Researcher: An aspartate sits among glutamates on a helical stretch of our target, the lipoyl-binding domain of glycine cleavage system H protein from Staphylococcus aureus.

The target sequence is: VATIGITEYAQSELGDIVFVELPETDDEINEGDTFGSVESVKTVSELYAPISGKVVEVNEELEDSPEFVNESPYEKAWMVKVE

The starting antibody Fv is: VH: EVQLVESGGGLVQPGGSLRLSCAASGFTFRLYAMNWVRQAPGKGLEWVGEIENKLNGYTTHYAESVKGRFTISRDDSKNSLYLQMNSLKTEDTAVYYCARVVAPRRRILGITKSLNPWGQGTTVTVSS VL: DIVMTQTPLSLSVTPGQPASISCKSSQSLVNSEGGTNLNWVLQKPGQSPQRLIYEVSKRASGVPDRFSGSGSGTDFTLKISRVEAEDVGVYYCMQALGNPTFGQGTKLEIK

Here is the predicted structure of the unmutated complex.
Amino acid sequence: VATIGITEYAQSELGDIVFVELPETDDEINEGDTFGSVESVKTVSELYAPISGKVVEVNEELEDSPEFVNESPYEKAWMVKVE
Amino acid sequence: EVQLVESGGGLVQPGGSLRLSCAASGFTFRLYAMNWVRQAPGKGLEWVGEIENKLNGYTTHYAESVKGRFTISRDDSKNSLYLQMNSLKTEDTAVYYCARVVAPRRRILGITKSLNPWGQGTTVTVSS
Amino acid sequence: DIVMTQTPLSLSVTPGQPASISCKSSQSLVNSEGGTNLNWVLQKPGQSPQRLIYEVSKRASGVPDRFSGSGSGTDFTLKISRVEAEDVGVYYCMQALGNPTFGQGTKLEIK
Repeated sequence: VATIGITEYAQSELGDIVFVELPETDDEINEGDTFGSVESVKTVSELYAPISGKVVEVNEELEDSPEFVNESPYEKAWMVKVE
Repeated sequence: EVQLVESGGGLVQPGGSLRLSCAASGFTFRLYAMNWVRQAPGKGLEWVGEIENKLNGYTTHYAESVKGRFTISRDDSKNSLYLQMNSLKTEDTAVYYCARVVAPRRRILGITKSLNPWGQGTTVTVSS
Repeated sequence: DIVMTQTPLSLSVTPGQPASISCKSSQSLVNSEGGTNLNWVLQKPGQSPQRLIYEVSKRASGVPDRFSGSGSGTDFTLKISRVEAEDVGVYYCMQALGNPTFGQGTKLEIK
């Protein structure tokens, strides 16, 4: 089981993050394909899968509190767990 | 942890006034609309009102039963939500909860709203 | 305002048996993007309300998989596949399409 977190990506200082779109449990993701996105008031950034696998867990807290992408990147901004 | 803590409840006579506070921590308060919800003794949940975030102009909305008597405000610099209650009636007796409006987005289902978290509540008793 | 109507208002269940709660809204809860703004809130005895189910069927963190939500449009159901003692409390459906409104609540007891 591998955890994909925001720290695998360059963080942006684009202001407030308003949405994080993540896959659903049981979705298949493929290395190099988009699996989610991060949206600020100005722009949307796609997230590309660093590995292939089946999603077994999704971070609900991050979906409720998207600002954790910038404000707690090492603790609260894990995104999905894949196997 | 994402937390909301209400305070300021107490005993007040009909016609009196009371100001409730809700202290937020563990999230960036200024980004969220906030709600007050109350529960009279032995009764169900009743929405009281909402204040929107700064981006949406701090617009407030109220249940008809409190319109003109209650005012919701917020101080984003203090991570605090307030409920000013004037001209209190015995039917305003309740536990008052604050709750954060969250709006997770799904690629297929779009944006939906829920309330998370809820505070622990503060009790207001309006009695002669 | 959108009126939410729950049935039953009270439910007494033998442990291990299923439970089902119905919620009907006075108008569709589907927004312009296709999302359905139906929530279930649980208030256990002596506690504040807590999010149980959102987006019709999504379980909140820590909610056991014996809880499931379903429905569409105006008709929604919360099911508990095997009721346990910790499930006692009052269950509310709540819409958040407009100004939030709640059903009357369904009190779940163990008999």

How should I read the results?

Modeller: Every structure and binding effect here comes from computation, and none is an experimental observation. Antibody residues are marked heavy or light, and unmarked ones, such as that aspartate, D64, belong to the target. Numbering runs sequentially along each chain. Each step is compared with the working design, the best so far.

Researcher: What does heavy T28->H/A103->F/R106->K do?

Modeller: Predicted binding is weaker. The substitutions put rings into CDR-H1 and CDR-H3 and exchange one positive side chain for another. Neither this variant nor the starting antibody is placed reliably on the target, so contacts cannot explain the result.

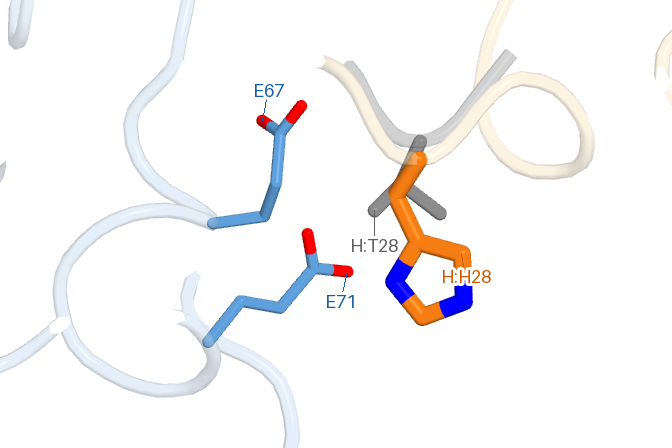
Heavy T28->H is shown with target E67 and E71, with the old side chain gray, the new one orange and target residues blue. In every panel, a dashed line is a polar contact in that particular model; the text follows the consensus of the predictions, so the two can differ.

Researcher: And heavy V102->R, in CDR-H3?

Modeller: The calculation disfavors it. A long, positive side chain replaces a compact hydrophobic one, which might seem to suit an acidic target, but the pose stays too uncertain to interpret.

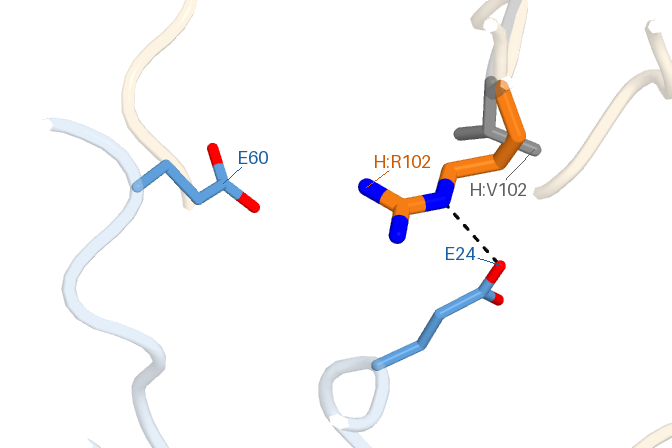
Heavy V102->R is shown with target E24 and E60, the old binder overlaid on the new pose.

Researcher: How does heavy N116->H fare?

Modeller: Predicted affinity falls. An imidazole ring replaces an amide near the end of CDR-H3, again with no trustworthy placement before or after. The starting antibody remains the working design.

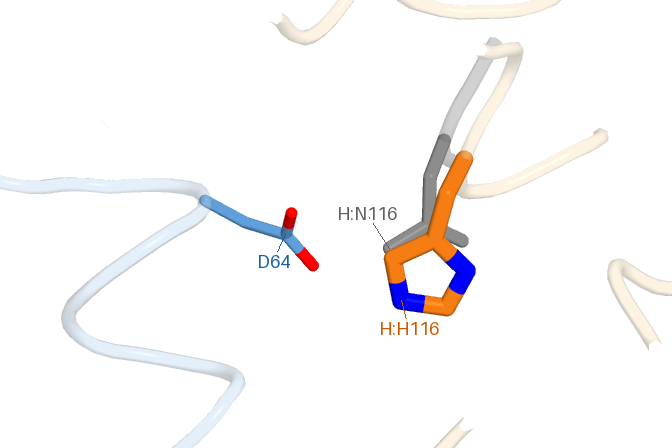
Heavy N116->H is shown with target D64.

Researcher: What about heavy P104->H?

Modeller: Predicted affinity rises, and this becomes the working design. The antibody now has a credible pose, with heavy H104 just brushing D64. That contact seems too light to explain the gain alone. Proline restricts the backbone, so its removal may let CDR-H3 adopt a more suitable shape.

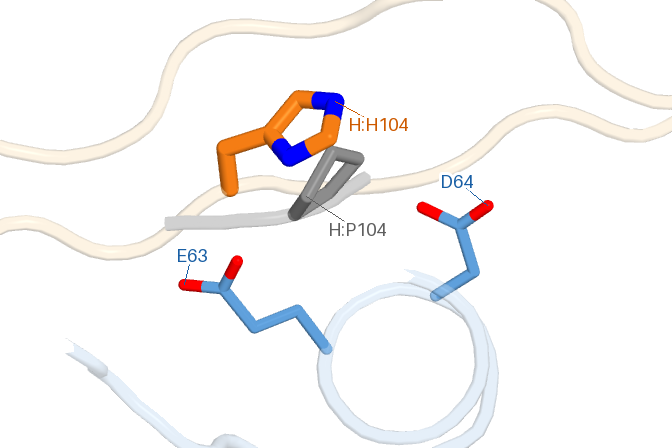
Heavy P104->H is shown with target E63 and D64.

Researcher: What comes of heavy R100->H with light K58->R/A60->K?

Modeller: The combination is inferior by the score. In CDR-H3, heavy R100 lies against D64 and hydrogen-bonds to S65, whereas histidine only grazes D64. In CDR-L2, light R58 keeps the lysine's salt bridge to E24. Light K60 turns a faint touch on E60 into packing and a bond to its backbone, and forms salt bridges with E63 and D64.

Other contacts appear too, but heavy Y32 and heavy N116 lose their hydrogen bonds to D64, and heavy R106 loses its bridge to E63. Those losses may outweigh the gains, though no substitution can be singled out.

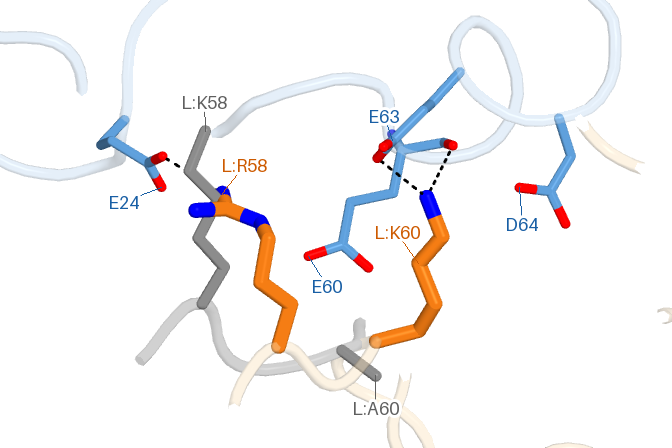
Light K58->R/A60->K is shown with target E24, E60, E63 and D64.

Researcher: Suppose light K58->R comes with heavy A103->Y/I108->F.

Modeller: Predicted affinity is essentially unchanged, so the working design stays. Light R58 retains the E24 salt bridge, packs against that residue, and also reaches E63 and the backbone of P23. The new CDR-H3 rings find little to do: heavy Y103 skims F19, as alanine does, along with E63, while heavy position 108 has no lasting contact either way.

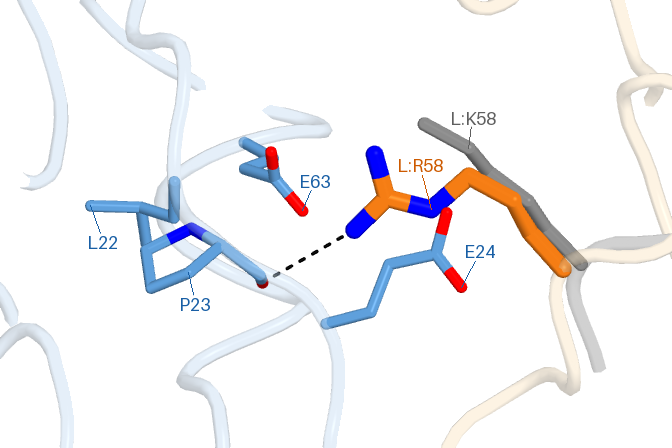
Light K58->R is shown with target L22, P23, E24 and E63.

Researcher: What happens with heavy T28->H/R100->T/R105->K?

Modeller: Predicted binding is far weaker, and the pose becomes unreliable. In the working design, heavy T28 rests on E67, bonds to it through the backbone and hydrogen-bonds to E71. Heavy R100 engages D64 and S65, and heavy R105 lies against F19 while pairing with E39. Disturbing these separate footholds together plausibly costs the pose, but their shares are unknown.

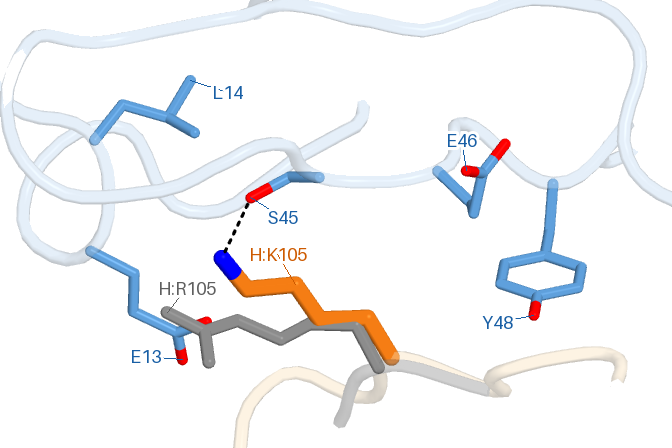
Heavy R105->K is shown with target E13, L14, S45, E46 and Y48, the old binder overlaid on the new pose.

Researcher: And heavy V102->R/H104->N/R107->V, all in CDR-H3?

Modeller: Predicted affinity decreases sharply, again leaving no dependable pose. Beforehand, heavy V102 sits against D64, heavy H104 brushes it, and heavy R107 forms a salt bridge with E46. Valine cannot replace that charge pairing, and arginine may be too bulky at heavy position 102, where it is also disfavored alone.

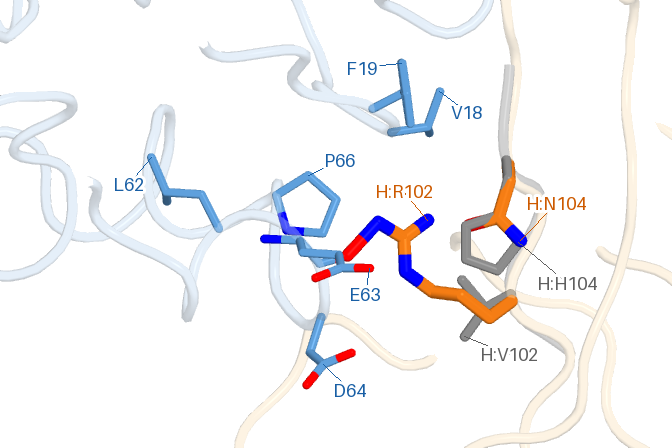
Heavy V102->R/H104->N is shown with target V18, F19, L62, E63, D64 and P66, the old binder overlaid on the new pose.

Researcher: What does heavy A33->S do?

Modeller: The calculation rates it about level, and it is not kept. Neither side chain at this CDR-H1 position holds a target contact, so the added hydroxyl has no steady partner there. Elsewhere, heavy R107 gains a hydrogen bond to S37 and light R51 settles against E60, without evident benefit.

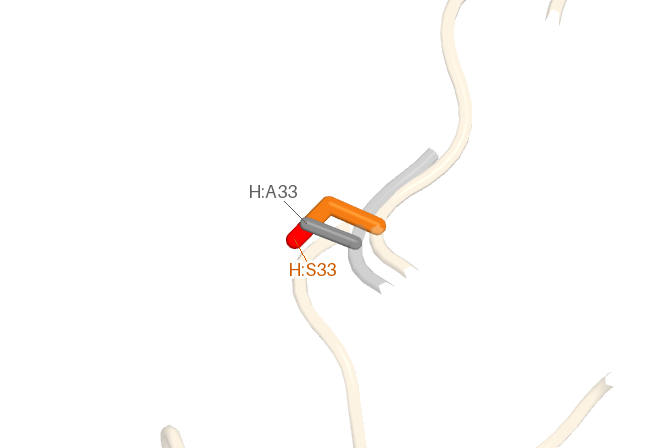
Heavy A33->S is shown, with no target residue near enough to draw.

Researcher: How about heavy N116->Y?

Modeller: Predicted binding is about as strong as before, so asparagine stays. Its hydrogen bond to D64 gives way to tyrosine packing on the same residue. Heavy R106 loses its E63 salt bridge, while heavy L31 meets D16 and heavy R100 and heavy R107 gain bonds to the target backbone. These exchanges may roughly cancel.

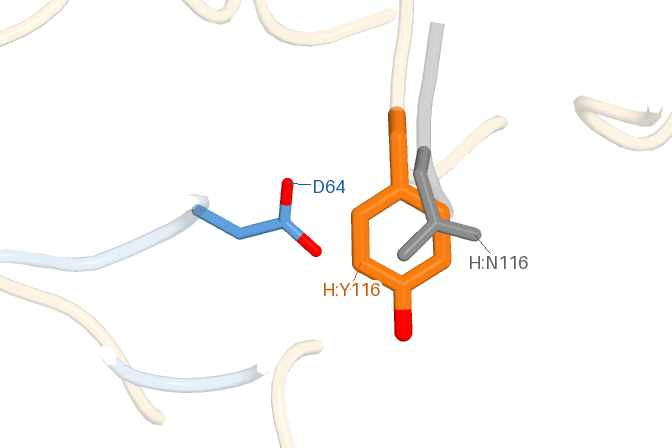
Heavy N116->Y is shown with target D64.

Researcher: What follows from heavy A103->E with light K58->R/N99->P?

Modeller: This step is favored by the calculation, and all three substitutions enter the working design. Light R58 packs against E24 and pairs with E63, where lysine pairs with E24. Heavy E103 keeps the faint touch on F19 and adds one on E63, while light position 99, in CDR-L3, has no stable contact before or after. Since light K58->R also appears in steps without a gain, the contacts do not settle what helps.

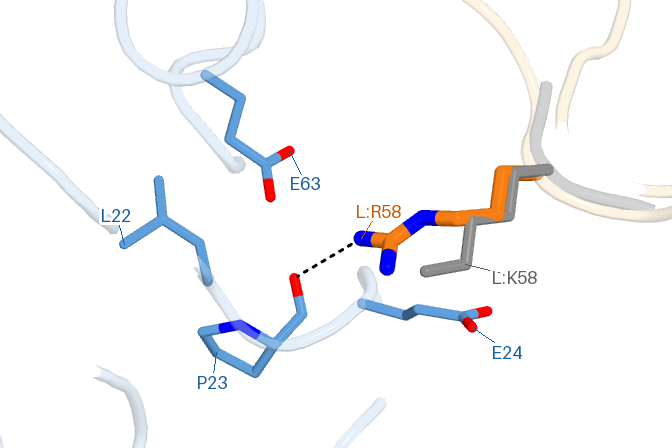
Light K58->R is shown with target L22, P23, E24 and E63.

Researcher: And heavy N56->F/N116->H with light N37->L?

Modeller: Predicted affinity increases, and the set is carried forward. Heavy position 56 in CDR-H2 and light position 37 in CDR-L1 become hydrophobic, with no steady target contact in either form. Heavy H116 gives up asparagine's hydrogen bond and only grazes D64. Meanwhile, heavy H104 now hydrogen-bonds to D64 and lies against E63, and light Y54 bonds to E60.

The benefit may therefore be indirect, through how the loops sit. Heavy N116->H alone is disfavored in the starting antibody, so either its context matters or its companions supply the gain.

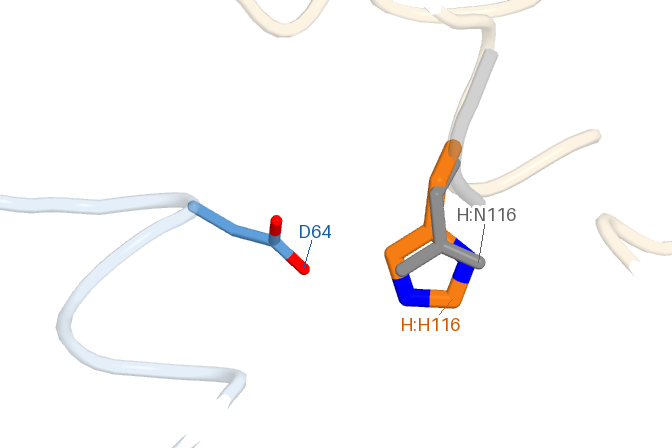
Heavy N116->H is shown with target D64.

Researcher: What does light Y54->R/R59->H/A60->N give?

Modeller: Predicted affinity holds about steady, and the working design is unchanged. At framework position 54 of the light chain, arginine trades tyrosine's packing and hydrogen bond with E60 for salt bridges to E60 and E63. Light H59 stays at the fringe of E60, and light N60 packs more closely on it than alanine. Heavy R106 switches from E63 to E21, while heavy E1 nears E61 and light D65 nears D26. Those like-charge approaches may offset the new bridges.

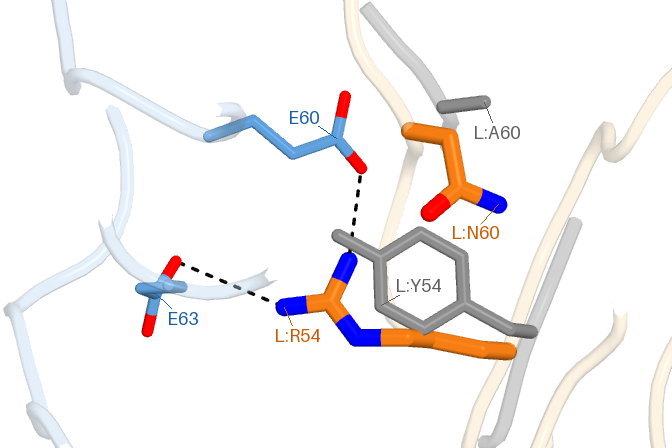
Light Y54->R/A60->N is shown with target E60 and E63.

Researcher: How does heavy T28->K/R105->N/R107->K fare?

Modeller: By the score it is inferior, so it is dropped. Heavy K28 keeps the E67 contacts and replaces the hydrogen bond to E71 with a salt bridge. Heavy K107 preserves the links to E21 and E46. Heavy N105 still meets F19 but offers E39 only a hydrogen bond, in place of arginine's packing and salt bridge. That is a plausible cost, though this step does not isolate it.

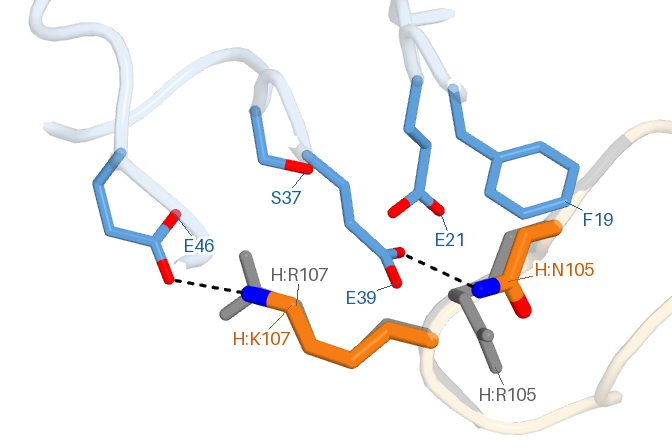
Heavy R105->N/R107->K is shown with target F19, E21, S37, E39 and E46.

Researcher: And heavy H116->D?

Modeller: Predicted affinity falls steeply. Where histidine lightly touches D64, aspartate puts a negative charge next to it. Repulsion is the likely cause, consistent with neutral asparagine and tyrosine faring alike here. Farther away, heavy T28 loses its bond to E71 and heavy R107 its bridge to E46, although heavy R30 gains a bridge to D16.

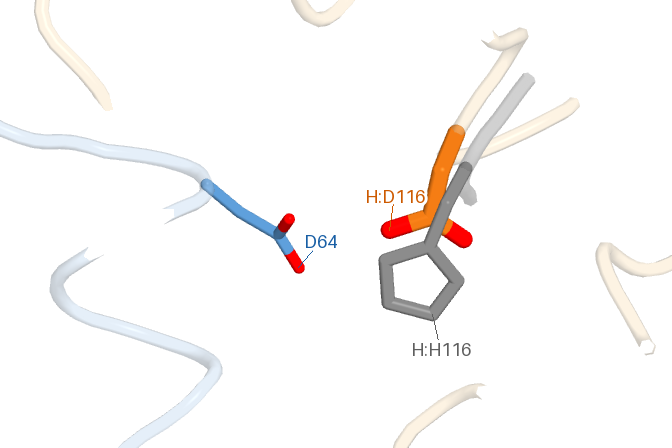
Heavy H116->D is shown with target D64.

Researcher: Which design comes out best overall?

Modeller: The one carrying heavy N56->F/A103->E/P104->H/N116->H and light N37->L/K58->R/N99->P. Its predicted binding is far stronger than the starting antibody's, with moderate confidence in the modelled interface.

Its sequence is: VH: EVQLVESGGGLVQPGGSLRLSCAASGFTFRLYAMNWVRQAPGKGLEWVGEIENKLFGYTTHYAESVKGRFTISRDDSKNSLYLQMNSLKTEDTAVYYCARVVEHRRRILGITKSLHPWGQGTTVTVSS VL: DIVMTQTPLSLSVTPGQPASISCKSSQSLVNSEGGTLLNWVLQKPGQSPQRLIYEVSRRASGVPDRFSGSGSGTDFTLKISRVEAEDVGVYYCMQALGPPTFGQGTKLEIK

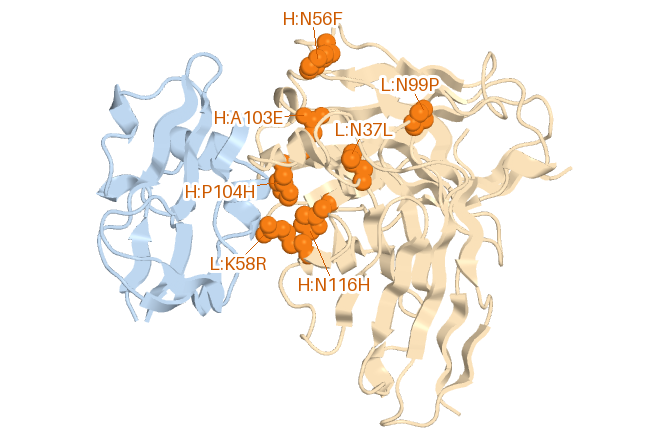
The whole final complex is shown with the target pale blue, the binder pale orange and side chains that differ from the start as orange spheres.

Researcher: So what does this target want from a binder?

Modeller: The predictions favor well-placed positive charges and hydrogen-bonding groups across its acidic face. In CDR-H3, heavy R105, R106 and R107 pair with target E39, E63 and E46 respectively, and heavy R100 bonds to S65. Light R51 bridges to E60 and D64, and light R58 to E24. F19 offers a hydrophobic surface for heavy I111 and the long side chain of heavy R105.

Around D64, the favored design has compact valine at heavy position 102 and histidine in place of proline at heavy position 104. Heavy T28, L31 and Y32 cover target E67, with the threonine also bonding to E71, while light Y54 and light S61 hold E60 through packing and hydrogen bonds.

The predictions argue against an acidic side chain at heavy position 116, arginine at heavy position 102, and replacing several contacting residues of the heavy chain at once. They do not reward positive charge indiscriminately: extra salt bridges can come without a gain, and the best design accommodates a glutamate at heavy position 103, which only skims the target.